Side-chain swaps in a nanobody against an LprI domain protein

The target was the lysozyme inhibitor LprI N-terminal domain-containing protein from Proteobacteria bacterium SG_bin9.

Target sequence: MIAVITGALSVTTPALADCKADLAAVDTSFTETLKRLESVAKGTQAQKCAAYRSHVKIMINGYNVFMRCMSGHEQRENAGQMSDSIGDFNELIKRRCSR

Starting nanobody, numbered sequentially: QVQLQESGGGLVQAGGSLRVSCAASGRFSLVLTMAWFRQAPGKEREFLAAMDIDGNAYYGDSVRGRFTISRDYAKNSVDLQLDGLRPEDTAVYYCAASRDTRGLDDPKRYKYWGQGTQVTVSS

The predicted pose of the binder on its target:
Amino acid sequence: MIAVITGALSVTTPALADCKADLAAVDTSFTETLKRLESVAKGTQAQKCAAYRSHVKIMINGYNVFMRCMSGHEQRENAGQMSDSIGDFNELIKRRCSR
Amino acid sequence: QVQLQESGGGLVQAGGSLRVSCAASGRFSLVLTMAWFRQAPGKEREFLAAMDIDGNAYYGDSVRGRFTISRDYAKNSVDLQLDGLRPEDTAVYYCAASRDTRGLDDPKRYKYWGQGTQVTVSS
């Protein structure tokens, strides 16, 4: 779905004013979800699957922020990294977390 | 596209140790499996070790007990600690990465490869 909406008309403060904060938050939350993945790697299947799903949610949010707040080559590179990794983790979840 | 860069190779005396490191480019490109292979002149590429997203380590028979793989999720990197080195360990050591968690010892399963780092073990 084309869910990325920029500009003041939709729901939020003007996109440019928020992008510095939003990009910083993506970076922080990505670091935190990587730590969670590492911390539960040897844990139960339920713990690992919860971390995989949380990681996907963080990546989807990051993708949307990048599409709104970046442009050109930077946008293609960073959003592409997120999109590819979302696909990888969704396949992993299907294989390991659906019973 | 993920790029891999190895470092830490060099010359060491038999019985010595080295640590080789590999970093993947792309802040948001966490790969599912990272691995090490080596290739000596005139030989086929040999599987050494791999670590999957769950931190499970797998070792080739020739290096089990001497080499230790570790992974850093935040740095998107993998290290191989080489202990008890012998002259026959002389080779170019290659980092590899895969978007899959199966077939860990098969080089055909790895899409991304580094340029390699030379490890030379003298007697």

All structures and binding outcomes here were predicted by computer, not measured.

The first design made the swap S29Y in the nanobody's CDR1, and predicted binding improved. Serine had only grazed target Q81, whereas tyrosine lay against Q81, D84, S85 and D88 and hydrogen-bonded to D88. Its long ring and hydroxyl tip seemed well suited to this polar helical surface. This became the working design.

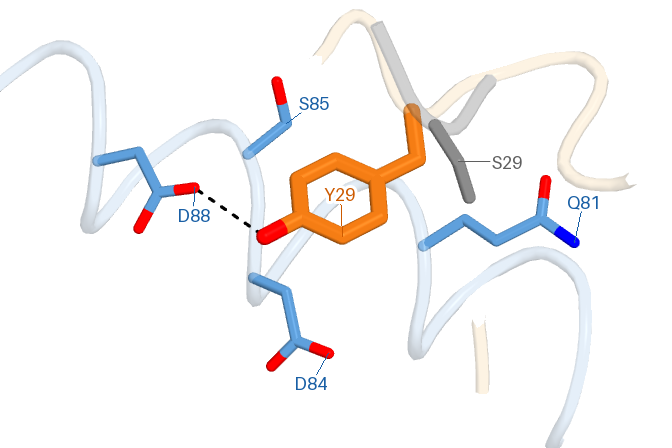
S29Y, with the old side chain gray, the new one orange, and target Q81, D84, S85 and D88 blue. Here and below, any dashes link polar atoms that lie close in one sampled model; the description keeps to bonds found in a majority of the models.

F28L/Y29T/D54A sharply reduced predicted binding, and no reliable pose emerged. In CDR1, F28 had rested against target F30, F66, N78 and M82, and Y29 had just gained its contacts. In CDR2, D54 had formed salt bridges with target K48 and R96. Any of these losses could have been responsible.

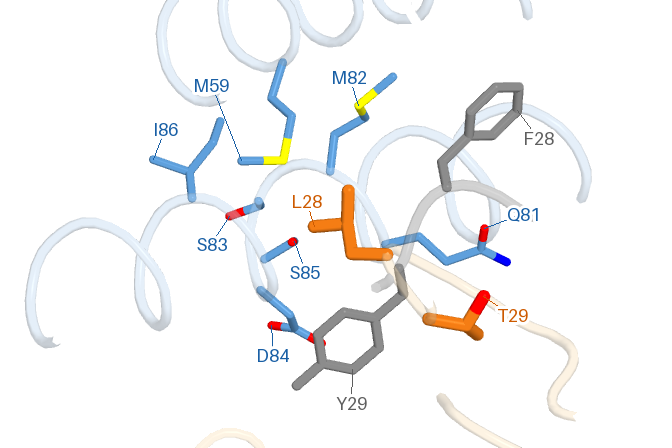
F28L/Y29T laid onto the earlier pose, near target M59 and Q81 through I86.

With G55L/R99K/K111D, predicted binding improved. Leucine in CDR2 gave target A41 a nonpolar partner where glycine had hardly touched it. In CDR3, lysine kept arginine's salt bridge to target D88 but lost its hydrogen bond to the D84 backbone, while position 111 made no lasting contact either way. No swap could be credited alone, and all three entered the working design.

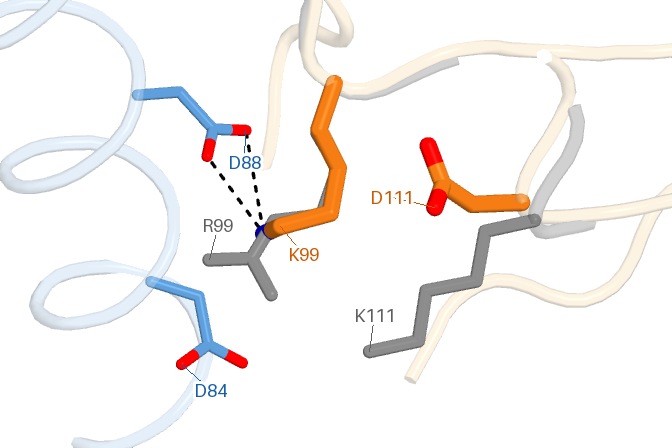
R99K/K111D, shown with target D84 and D88.

Y29N/L55N/D100W greatly reduced predicted binding. The shorter N29 lost the tyrosine's hold on the target helix, and N55 no longer packed on target A41, although its backbone bonded to K42. In CDR3, the uncharged W100 gave up a salt bridge to target R95 and found no steady replacement.

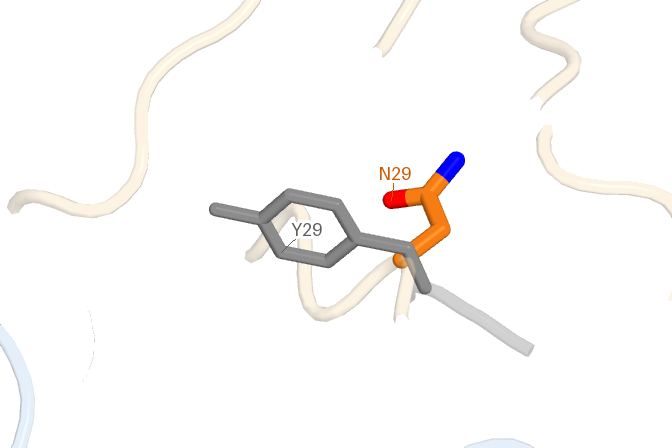
Y29N, with the old binder laid onto the new pose and no target residue close enough to draw.

L30S, in CDR1, brought a large reduction in predicted binding. The leucine had only brushed target L34, L37, S85 and F89, yet with serine the pose shifted and binder F28 left target F30 and F66. Those light contacts did not explain so large an effect, though the leucine may have helped seat the loop on a nonpolar surface.

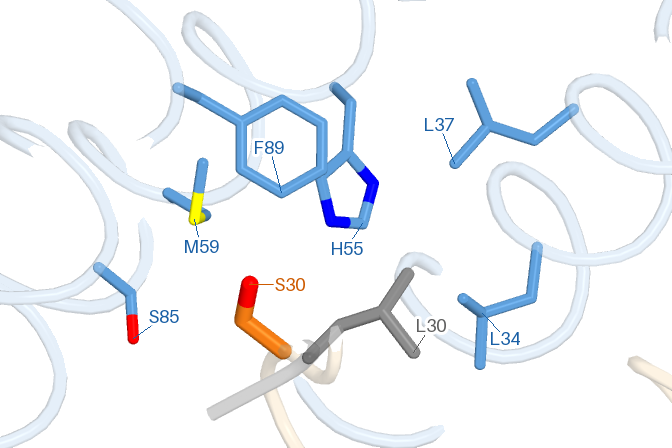
L30S among target L34, L37, H55, M59, S85 and F89.

After R27H, predicted binding was essentially unchanged. Histidine lost the salt bridge to target D27 but kept the backbone hydrogen bond to Q81, suggesting that this charge pair contributed little. The working design retained arginine.

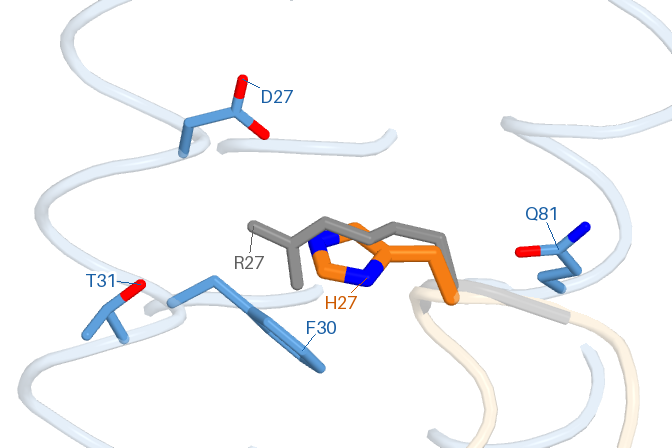
R27H beside target D27, F30, T31 and Q81.

The swap F28Y improved predicted binding. The ring stayed against target F30, F66, N78 and M82, the backbone still bonded to Q81, and the added hydroxyl formed a hydrogen bond to target D27. The likely benefit was a new polar contact at no cost in packing. Y28 joined the working design.

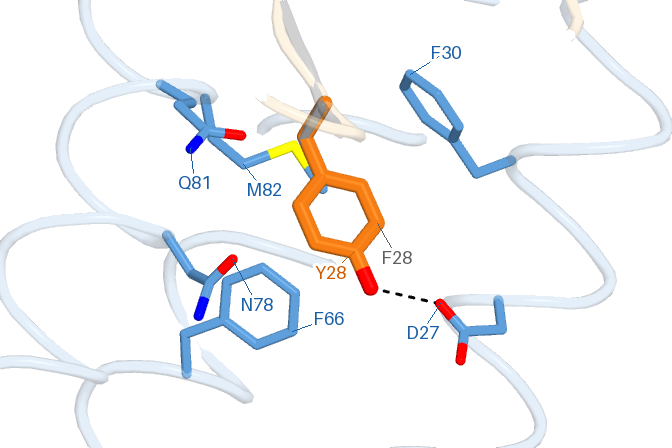
F28Y with target D27, F30, F66, N78, Q81 and M82.

Y29V reduced predicted binding. Valine still touched target Q81 but lost D84, S85 and D88, including the hydrogen bond. A short nonpolar side chain apparently could not replace tyrosine's reach and hydroxyl.

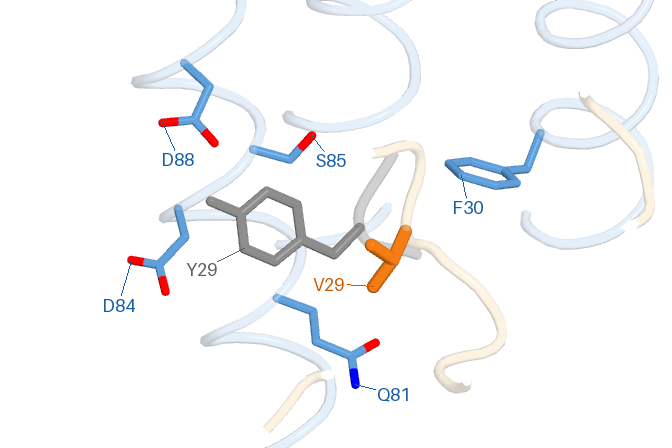
Y29V near target F30, Q81, D84, S85 and D88.

With Y29S/R102G/R109Q, predicted binding was reduced. Serine again only skimmed target Q81, and binder Y28 lost its bond to target D27. In CDR3, G102 removed a positive charge near target R95, but also the packing against it, while position 109 had no steady contact before or after. The earlier gain from S29Y made the lost tyrosine a plausible cause.

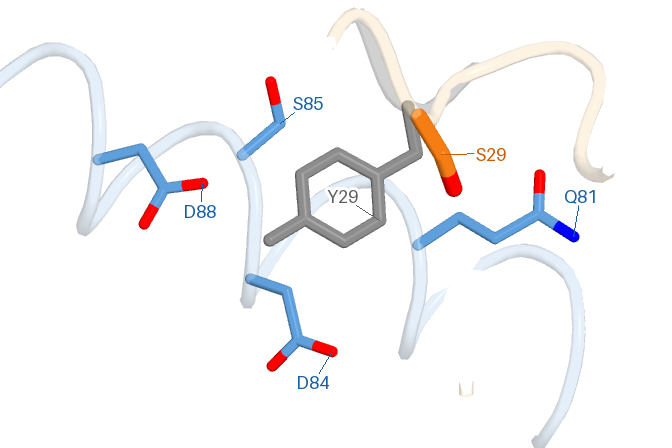
Y29S facing target Q81, D84, S85 and D88.

Y28F/Y29S/K99S reduced predicted binding as well. F28 kept the ring packing but could not hydrogen-bond to target D27, S29 gave up most of its helix contact, and S99 lost the salt bridge to target D88. Two favorable swaps were undone at once, so the cost of S99 itself remained unclear.

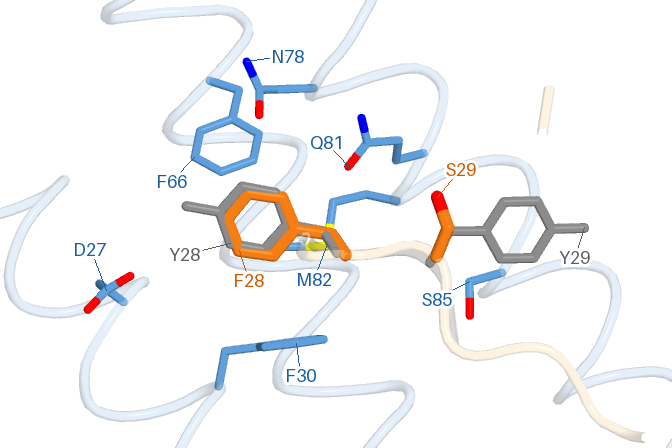
Y28F/Y29S with target D27, F30, F66, N78, Q81, M82 and S85.

For Y28K/L30G/K99S, predicted binding was greatly reduced. The pose moved, and K28 merely grazed target L34, away from the tyrosine's former site. G30 exchanged packing on L34 for a backbone bond to target S85, and S99 touched D88 without a salt bridge. Even the untouched binder Y29 lost its bond to D88, suggesting that the loop's residues depended on one another for placement.

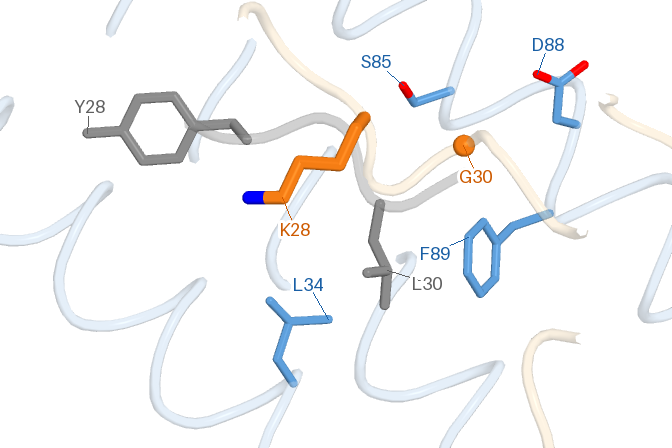
Y28K/L30G near target L34, S85, D88 and F89, with the old binder laid onto the new pose.

Y28D alone sharply reduced predicted binding. Aspartate left the ring's site and hydrogen-bonded to target H55 and S85 instead, while binder R27 and Y29 both lost Q81. A small charged group was probably a poor match for a site lined by phenylalanines and methionine, with the acidic target D27 nearby.

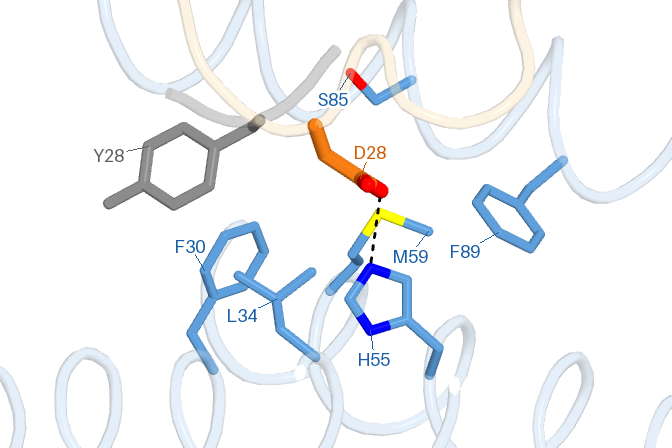
Y28D near target F30, L34, H55, M59, S85 and F89, with the old binder laid onto the new pose.

Y28T also left predicted binding greatly reduced, and the complex could not be modelled with confidence. Threonine offered a hydroxyl but no ring to span target F30, F66 and M82. Since phenylalanine had been tolerated, the ring appeared to matter more than the hydroxyl.

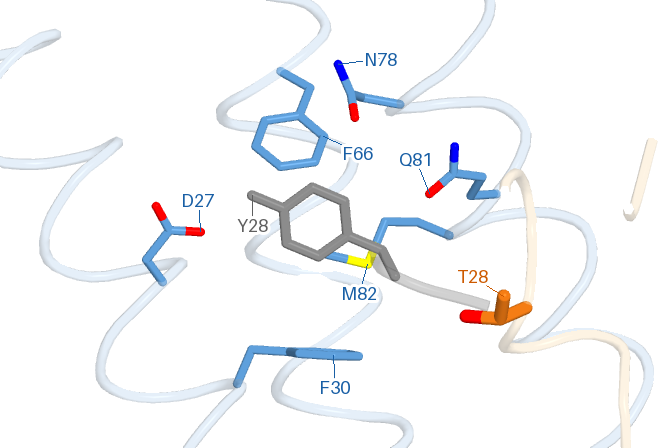
Y28T laid onto the earlier pose, with target D27, F30, F66, N78, Q81 and M82.

With L32Y in CDR1, predicted binding was much reduced. Leucine had fitted against target D88, F89 and L92, but tyrosine made only glancing contact with D88. Binder Y28 also lost target D27 and N78. The larger, stiffer ring probably did not fit and disturbed the loop.

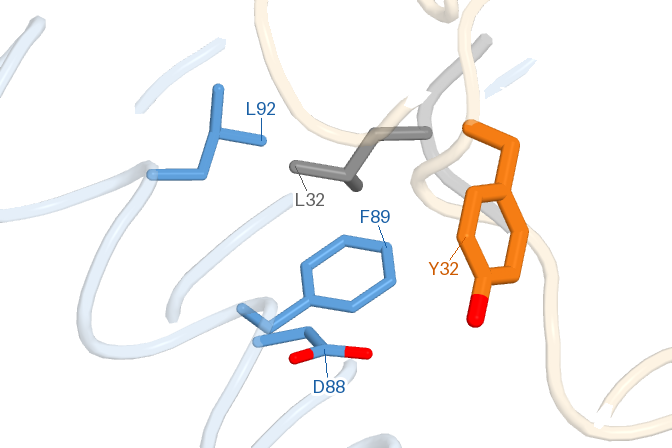
L32Y beside target D88, F89 and L92.

K99Y produced a large reduction in predicted binding. Tyrosine still packed against target D88 but could not form the salt bridge that both lysine and arginine had made. Lost charge probably contributed, though a design containing S99 had suffered less, so the ring's bulk may also have mattered.

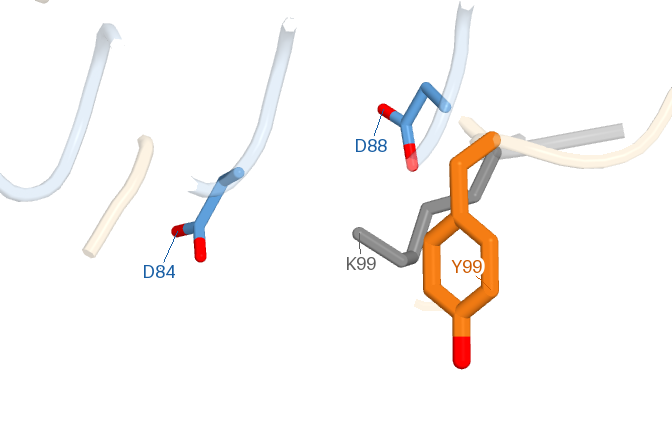
K99Y next to target D84 and D88.

I53P, in CDR2, strongly reduced predicted binding. Isoleucine had lain against the rings of target Y52 and F89, whereas proline touched L92 instead. Binder D100 and T101 also lost their bonds to target R95. Proline's shorter reach and constrained backbone may both have unsettled the fit.

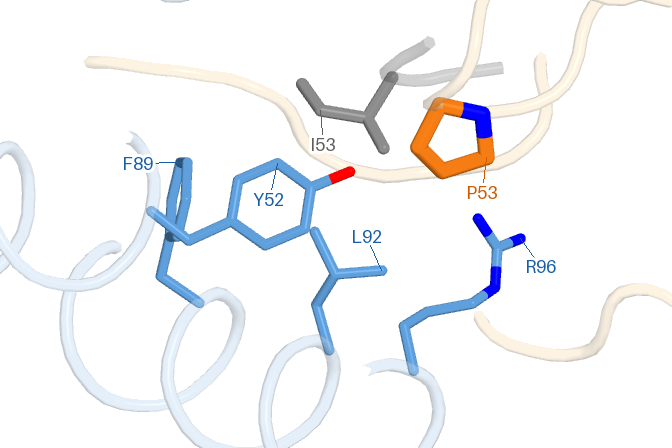
I53P among target Y52, F89, L92 and R96.

The best design overall carried F28Y/S29Y/G55L/R99K/K111D. Its interface was modelled with confidence, and its predicted binding was greatly improved over the start.

Final sequence: QVQLQESGGGLVQAGGSLRVSCAASGRYYLVLTMAWFRQAPGKEREFLAAMDIDLNAYYGDSVRGRFTISRDYAKNSVDLQLDGLRPEDTAVYYCAASKDTRGLDDPKRYDYWGQGTQVTVSS

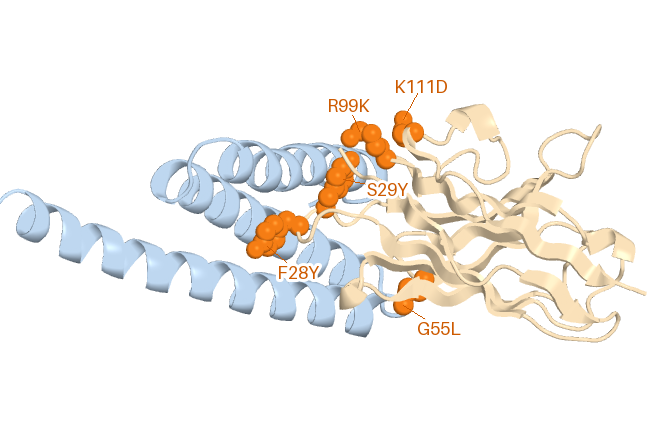
The final complex, with the target pale blue, the binder pale orange, and side chains differing from the start as orange spheres.

The predictions favored a binder anchored by CDR1. Binder position 28 needed an aromatic ring against target F30, F66 and M82, preferably tyrosine to reach D27. Position 29 did best with tyrosine lying along target Q81 to D88. Aliphatic side chains suited the neighboring nonpolar surface, with binder L30 at target L34, L32 at F89 and L92, and I53 at Y52 and F89. Binder position 99 favored a positive charge facing target D88.

Support was weaker for binder L55 at target A41, D54 at K48 and R96, and D100 at R95, because these positions changed only alongside others. The charge at binder position 27 appeared dispensable. The predictions argued against non-aromatic residues at binder position 28, short side chains at 29 or 30, tyrosine at 32 or 99, and proline at 53.